The binder in this story, a nanobody, covers a surface of a nuclear transport factor 2 family protein from Actinomycetota. Strands and a helix form a largely hydrophobic pocket, bordered by polar loops and an acidic C-terminal tail. All structures and binding effects here are computed, and none has been measured.

Target: MTTITTAAPDVSSLVQGIEGRDGRAVAAWYAPDATLTVVDRNHPPSQPQVFTGTAQIAALLTDVCSREMTHEVRDLVVTPDRLAFTEHCTYADGTKVLCGTVATLSHGLITQQTALQVWDE

Starting binder: QVQLQESGGGLVQAGGSLRLSCAASGSISRFMSMGWYRQAPGKEREFVAAIKRRGSTNYADSVKGRFTISRDNAKNTVYLQMNSLKPEDTAVYYCAVIVGLYSGGQYWGQGTQVTVSS

Modelled complex:
């Protein structure tokens, strides 16, 4: 029996898309029926915001990538079926947001993602 | 969804003053910052001033000491007091509200023209 340990995917284009504000490149990492669940001070665990499917996720990523801010990916961990990282984001007015992401991969695509966000008030 | 309505722009001579107002409505109870940006013809939009939810403020170096941002929580309104205006301050001024990252956004008003004549 050949045990195929699927190597962790190369996510460099995902990281480059995030840091380069290329929403289309980032959106390409999502499966057609993927879910992206966001939890933060505005959407607590009992009332998360959920984006379902590539249309909603691409629209979100297009919007985020259009904003006047910077993004830096850190703490990247990738396995064949999981992806995790942090985004250190700064709006042009100096406001900082830290986003923590954990996601499930299937066939090299994100199928489920939870993003946790905190910011200075 | 957030709606922003600016007012207070106009024509003023150098050295004069104007006060811009931005009334915000919609889902802003947990905003991160409210503030002002400006765009002069042929230039990129630039940050001017912001006030955070807890009241701390930040200013672009070019306006420090001349502009003051403030907020009236009861009216959900942010103000930009612009003193000692210079021709270089001529621009369309945009109100902006930042509500979050993925679960919110950066929202913009339609802009109000400020013209400073020499």
């Amino acid at each position: 029996m050949t045990t195929i340990t699927t190597a962790a995917p190369d996510v460099s284009s995902l990281v480059q898309g995030i840091e380069g504000r290329d929403g289309r490149a980032v959106a390409a990492w999502y499966a057609p029926d993927a879910t992206l669940t966001v939890v933060d001070r505005n959407h607590p665990p009992s009332q998360p915001q959920v984006f379902t499917g590539t249309a909603q996720i691409a629209a979100l990523l297009t919007d985020v990538c259009s904003r006047e801010m910077t993004h830096e990916v850190r703490d990247l961990v990738v396995t064949p079926d999981r992806l995790a990282f942090t985004e250190h984001c700064t709006y042009a007015d100096g406001t900082k947001v830290l986003c923590g992401t954990v996601a499930t991969l299937s066939h090299g695509l994100i199928t489920q993602q939870t993003a946790l966000q905190v910011w200075d008030e | 969804q957030v709606q922003l309505q600016e007012s207070g722009g106009g024509l003023v001579q150098a050295g004069g003053s104007l006060r811009l107002s931005c009334a915000a409505s919609g889902s802003i109870s947990r905003f991160m910052s409210m503030g002002w940006y400006r765009q002069a013809p042929g230039k990129e939009r630039e940050f001017v001033a912001a006030i955070k939810r807890r009241g701390s403020t930040n200013y672009a170096d070019s306006v420090k000491g001349r502009f003051t941002i403030s907020r009236d929580n009861a009216k959900n309104t942010v103000y930009l007091q612009m003193n000692s205006l210079k021709p270089e301050d001529t621009a369309v001024y945009y109100c902006a509200v930042i509500v979050g990252l993925y679960s919110g956004g950066q929202y913009w008003g339609q802009g109000t023209q400020v013209t400073v004549s020499s």

Residues are numbered sequentially along each chain, not by an antibody scheme. The binder's CDR3 loop reaches into the pocket, while CDR2 lies along the target's D93, T95 and E121. Each trial makes one or two swaps in the parent sequence, the best design so far.

## Trial 1: K52->R and R54->A

In CDR2, K52 rests against the target's T95 and E121, and R54 against E121. With both swaps, predicted affinity rises, and this becomes the parent sequence.

R52 hydrogen-bonds to T95 and also reaches D120. A54 makes a backbone hydrogen bond with E121, and the binder's S56 bonds there too. CDR2 seems to hold the tail better, though neither swap can claim the credit alone.

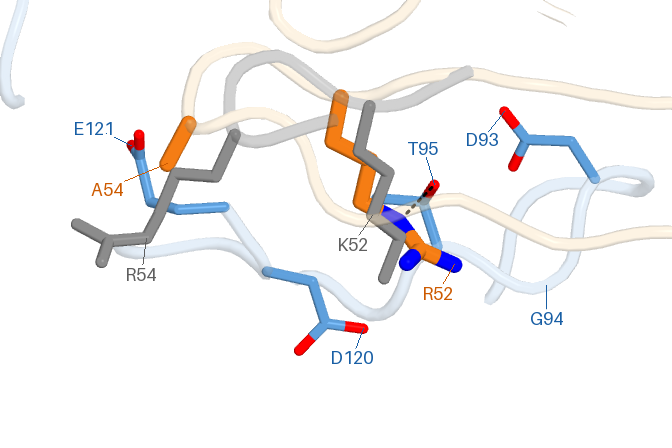
K52->R and R54->A beside the target's T95, D120 and E121, with old side chains gray, new ones orange and target residues blue. Here and below, any dashes link polar atoms that lie close in one sampled model; only those that persist from model to model count as bonds in the text.

## Trial 2: R52->G and S103->K

R52 holds the target's T95 and tail, while S103, in CDR3, hydrogen-bonds to its D40. Relative to the parent sequence, the pair is predicted to strongly disfavor complex formation.

G52 makes no lasting contact, and K103 trades D40 for the target's Q49 and F51. Either loss could be responsible.

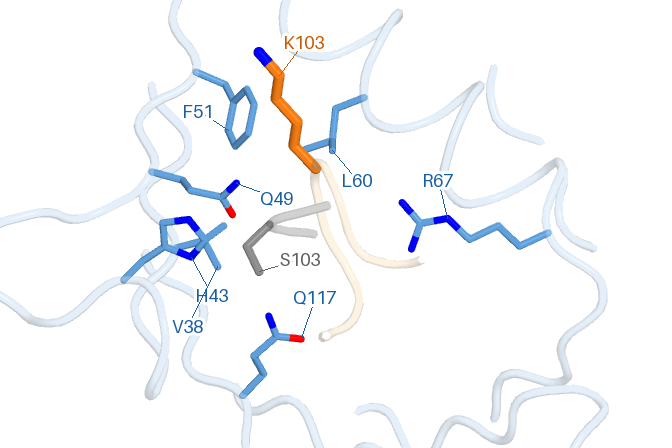
S103->K near the target's H43, Q49 and F51.

## Trial 3: Y102->F

Y102 sits in the target's pocket among V38, L60 and V64, hydrogen-bonding to E87. In the model, this variant is about on par with the parent sequence, which keeps its tyrosine.

F102 loses the E87 bond but retains most of the packing and adds L36. The ring probably matters more than the hydroxyl.

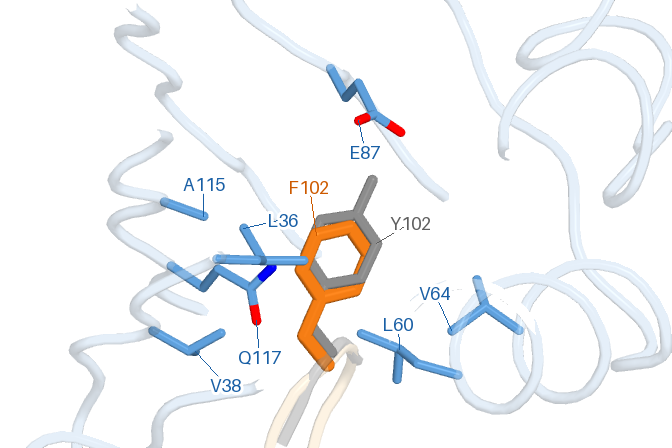
Y102->F among the target's L36, V38, L60, V64 and E87.

## Trial 4: R30->S and S103->D

R30, in CDR1, lies against the target's N42, and S103 bonds to D40. Predicted affinity after these swaps stands far below that of the parent sequence.

S30 preserves the N42 contacts. D103 bonds to the target's N42, H43 and Q49 but not D40, and the binder's G100 loses its backbone bonds. An acid near D40 may unsettle CDR3.

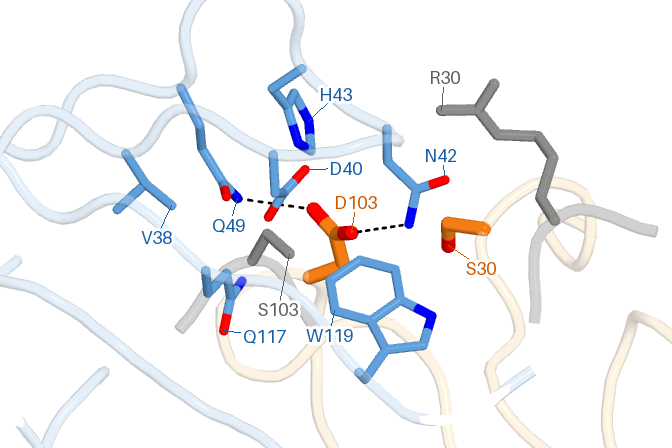
S103->D and R30->S near the target's D40, N42, H43 and Q49.

## Trial 5: R53->Q and G104->Q

R53 bonds to the target's N42 and leans on R41 despite their like charges. G104 bonds to the target's R67 through its backbone. Modelled binding by this variant trails the parent sequence by a wide margin.

Q53 loses steady contact, and Q104 only grazes D63 and R67. The S103 bond to D40 goes too, so perhaps CDR3 needs glycine's flexibility here.

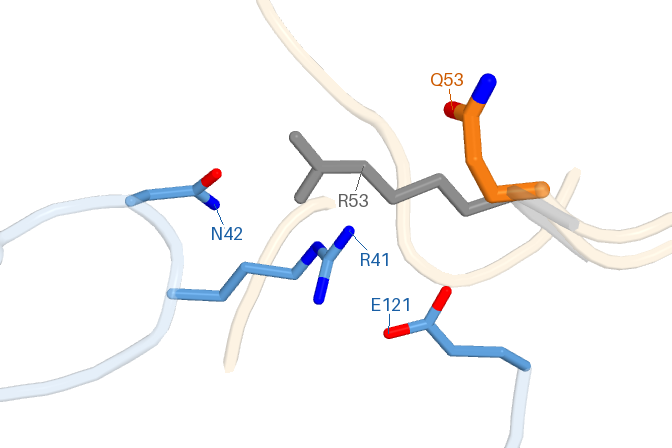
R53->Q beside the target's R41, N42 and E121.

## Trial 6: R52->L

R52 bonds to the target's T95 and lies against D120 and E121. With leucine there, predicted affinity falls steeply.

L52 touches the same residues but offers neither a side-chain hydrogen bond nor a positive charge. This lone swap suggests that bulk is not enough beside the acidic tail.

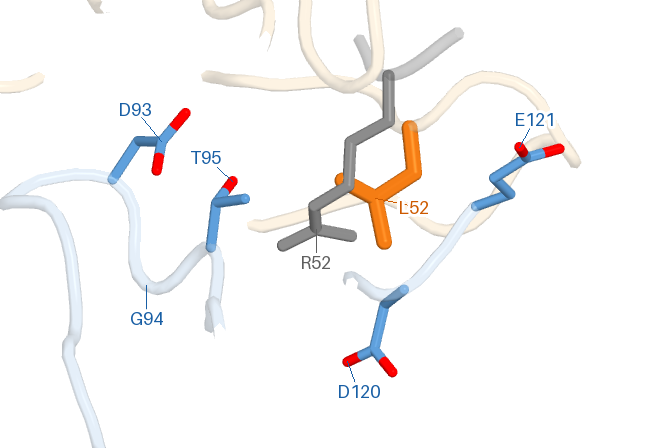
R52->L beside the target's T95, D120 and E121.

## Trial 7: S56->K and L101->V

S56 bonds to the backbone of the target's E121, and L101 nestles against its M69 and V97. In the model, these swaps make complex formation much less favorable than for the parent sequence.

K56 finds no stable partner. The shorter V101 keeps V97 and meets Y91 but loses M69. Both the tail and the pocket may be held less well.

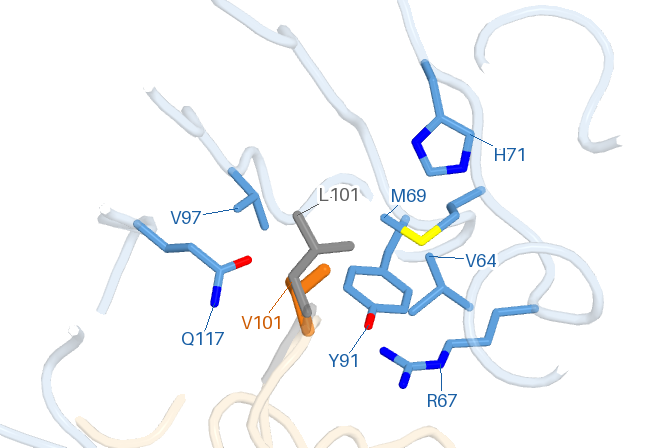
L101->V near the target's M69, Y91 and V97.

## Trial 8: R30->P and R53->Q

R30 and R53 both hydrogen-bond to the target's N42. This variant is predicted to bind more loosely than the parent sequence.

P30 merely brushes N42, and Q53 touches only R41. Giving up both bonds to that loop plausibly explains the decline.

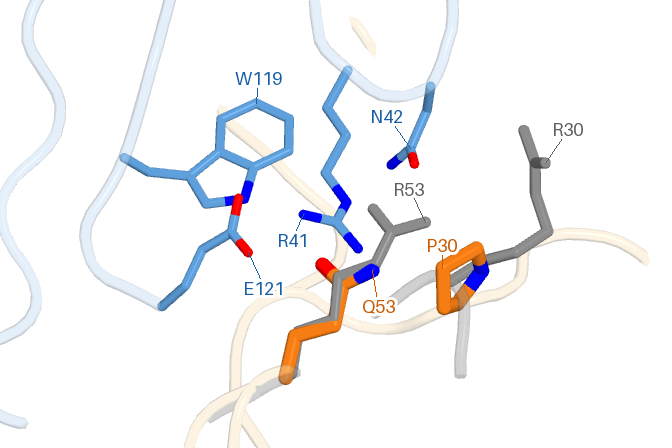
R53->Q and R30->P near the target's R41 and N42.

## Trial 9: L101->Y and S103->R

L101 contacts the target's M69 and V97, and S103 bonds to D40. Computed affinity after the swaps stands below that of the parent sequence.

Y101 packs against V64, Q117 and W119 instead, while R103 rests on H43 without the D40 bond. The hydroxyl may fit the pocket poorly, or arginine may be the problem.

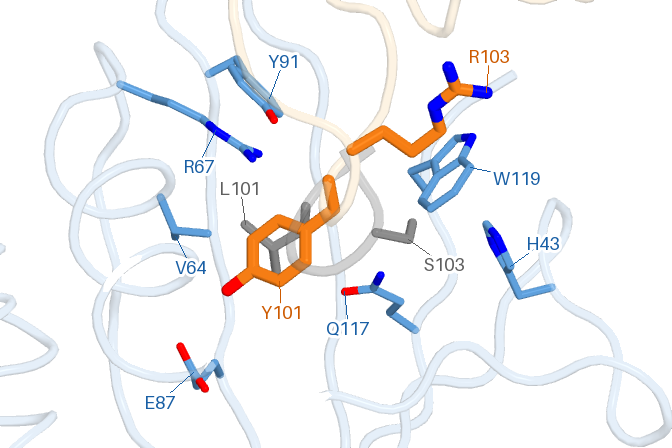
L101->Y and S103->R near the target's H43, V64, Q117 and W119.

## Trial 10: M32->T and G100->Y

M32, in CDR1, spans the target's Y91, T95, V97 and W119. G100 makes backbone bonds to its R67 and Y91. Predicted binding by this variant falls far short of the parent sequence.

T32 retains only W119. Y100 keeps the backbone bonds and adds N42 and W119, but the binder's R52 leaves T95. The new contacts apparently cannot make up for the lost ones.

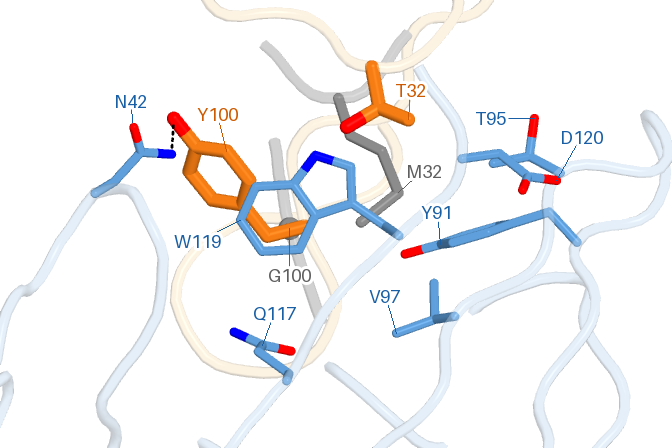
G100->Y and M32->T near the target's N42, Y91, T95 and W119.

## Trial 11: S103->E

S103 hydrogen-bonds to the target's D40. With glutamate in its place, predicted affinity drops sharply.

E103 bonds to H43 but brings its negative charge close to D40, and the binder's G100, L101 and Y102 all shed contacts. Repulsion is a likely cause. Since variants with lysine or arginine here also fared poorly, a small neutral residue seems to suit the spot.

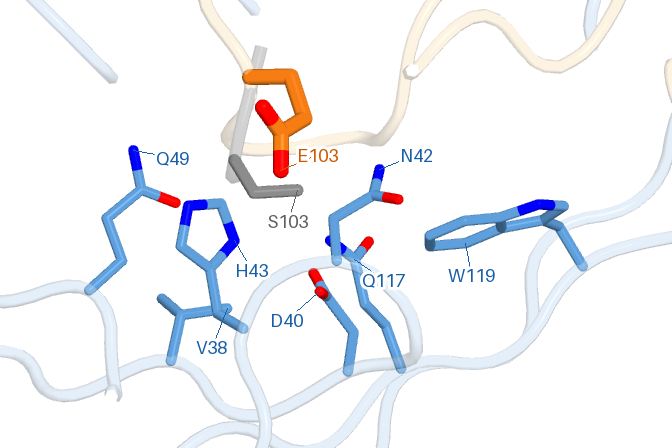
S103->E beside the target's D40, N42 and H43.

## Trial 12: V99->E

V99, in CDR3, only skims the target's N42 and W119. Relative to the parent sequence, the swap seems to favor complex formation in the model, and it is carried forward.

E99 is just as peripheral, so the contacts do not explain the gain.

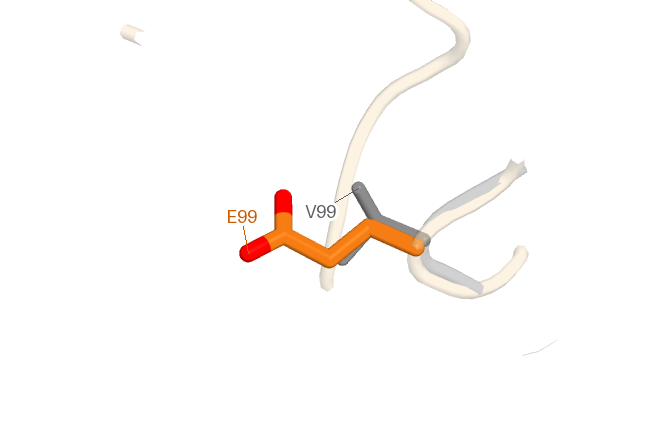
V99->E, with no target residue close enough to be drawn.

## Trial 13: L101->F and Q106->E

L101 lies against the target's M69 and V97, and Q106 against R67. This variant is predicted to bind more tightly and becomes the parent sequence.

F101 keeps leucine's partners and adds V64, H71, C89, Q117 and W119, although the neighboring Y102 loses its E87 bond. E106 stays against the positive R67. Fuller hydrophobic packing and charge attraction could each contribute.

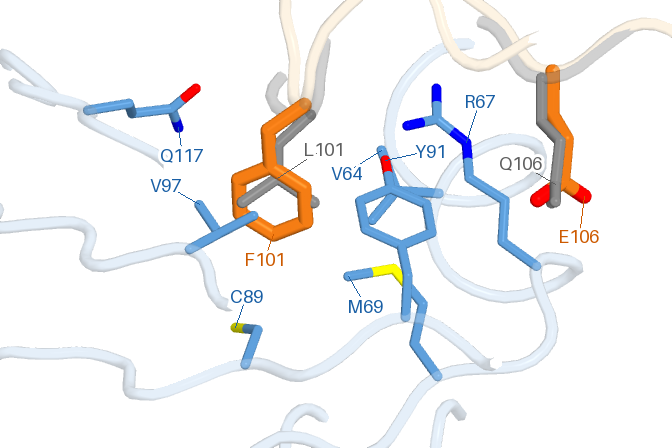
L101->F and Q106->E near the target's V64, R67, M69, C89 and V97.

## Trial 14: R52->M

R52 still links the target's T95, D120 and E121. Predicted affinity after this swap stands below that of the parent sequence.

M52 touches D93 and T95 but leaves the tail, and the binder's G55 and S56 lose bonds to E121. Length without arginine's charged tip seems insufficient.

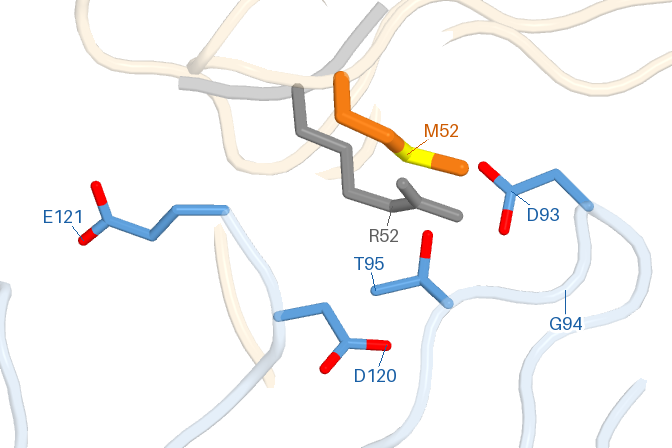
R52->M near the target's D93, T95, D120 and E121.

## Trial 15: S33->H and I98->R

S33, in CDR1, hydrogen-bonds to the target's D93, and I98, in CDR3, rests on Y91. Modelled binding by this variant trails that of the parent sequence.

Both new side chains contact Y91, but the D93 bond is gone, as is the bond from the binder's G100 to Y91. Crowding there may be part of the cost.

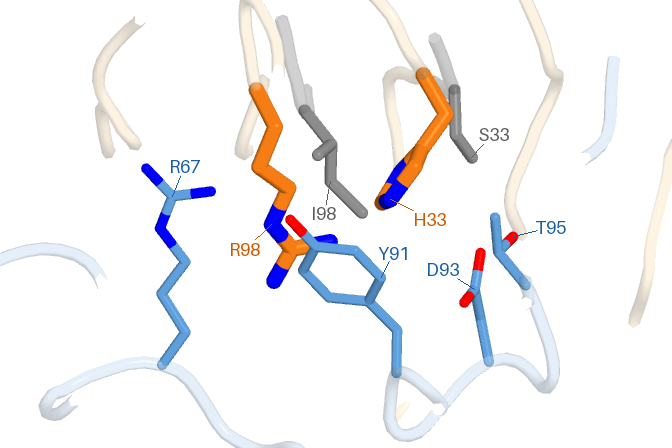
S33->H and I98->R beside the target's Y91 and D93.

## Trial 16: S33->T and R53->W

S33 bonds to the target's D93, while R53 contacts R41 and N42. With these swaps, computed affinity falls a long way.

T33 hardly reaches D93 or T95, and W53 makes only glancing contact with E121. Each gives up a hydrogen bond, so either could drive the loss.

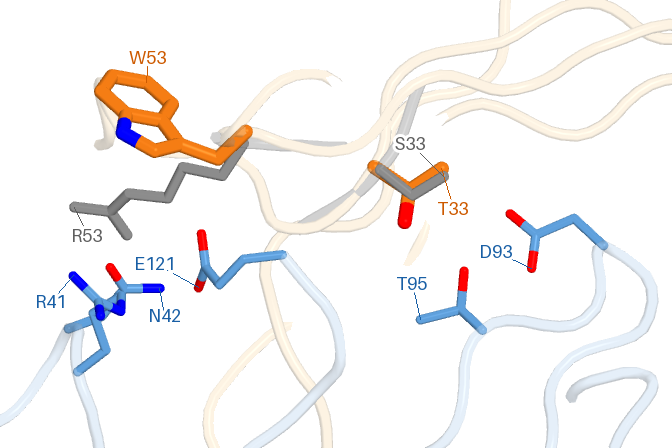
R53->W and S33->T near the target's R41, N42, D93 and E121.

## Trial 17: I98->N

I98 packs against the target's Y91. The swap is predicted to leave complex formation essentially unaffected, and the parent sequence stays.

N98 also rests on Y91, suggesting that this contact does not require a hydrophobic side chain.

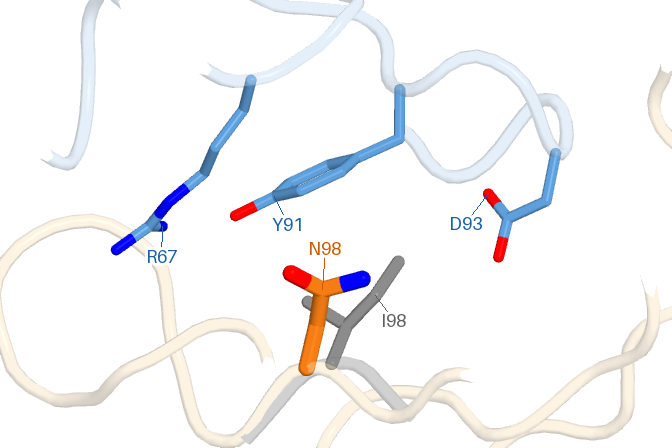
I98->N beside the target's Y91.

## Trial 18: R52->H and G100->Q

R52 holds the target's T95 and tail, and the G100 backbone bonds to R67 and Y91. This variant is predicted to bind far more loosely than the parent sequence.

H52 keeps the T95 bond but misses D120, while Q100 gains N42 and loses Y91. A shorter, mostly uncharged residue at 52 and added bulk at 100 may both hurt.

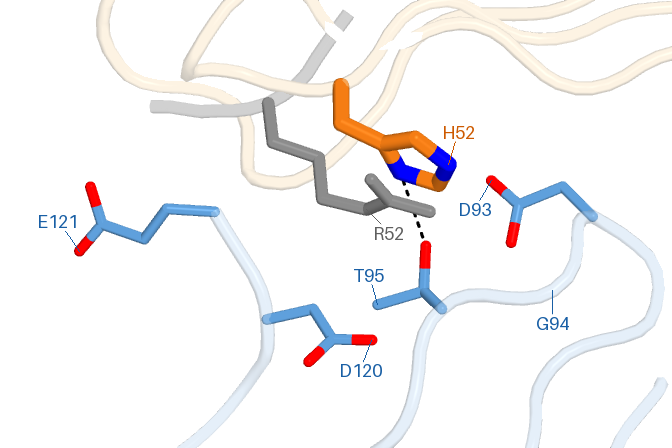
R52->H beside the target's T95, D120 and E121.

## What this target wants

The best design comes from trial 13 and carries K52->R, R54->A, V99->E, L101->F and Q106->E. Its predicted binding is far better than the starting binder's, and its interface is modelled with confidence.

Final binder: QVQLQESGGGLVQAGGSLRLSCAASGSISRFMSMGWYRQAPGKEREFVAAIRRAGSTNYADSVKGRFTISRDNAKNTVYLQMNSLKPEDTAVYYCAVIEGFYSGGEYWGQGTQVTVSS

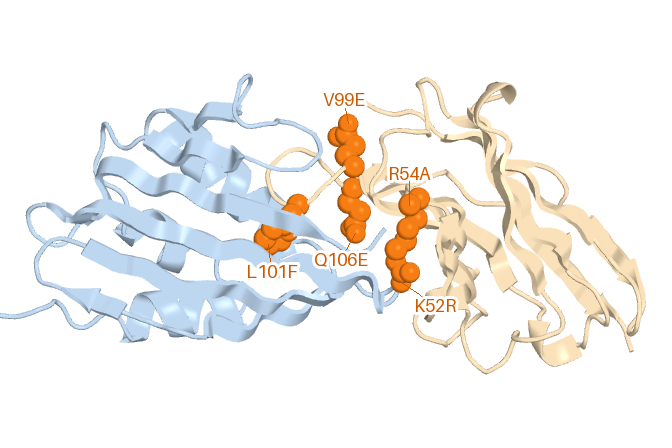
The final complex, with the target pale blue, the binder pale orange and side chains that differ from the start as orange spheres.

The predictions favor aromatic rings in the pocket: phenylalanine at binder position 101, and tyrosine or phenylalanine at 102. Beside the target's T95 and acidic tail, they favor arginine at 52, with A54, G55 and S56 bonding to E121. At 103, they favor a small neutral partner for the target's D40. Glutamate helps at 99 for unclear reasons and accompanies a gain at 106, while 98 accepts isoleucine or asparagine.

The binder's M32, S33, R53, S56, G100 and G104 look worth keeping, though each was only changed alongside another swap. The clearest things to avoid in these models are an uncharged residue at 52 and a charged one, especially an acid, at 103.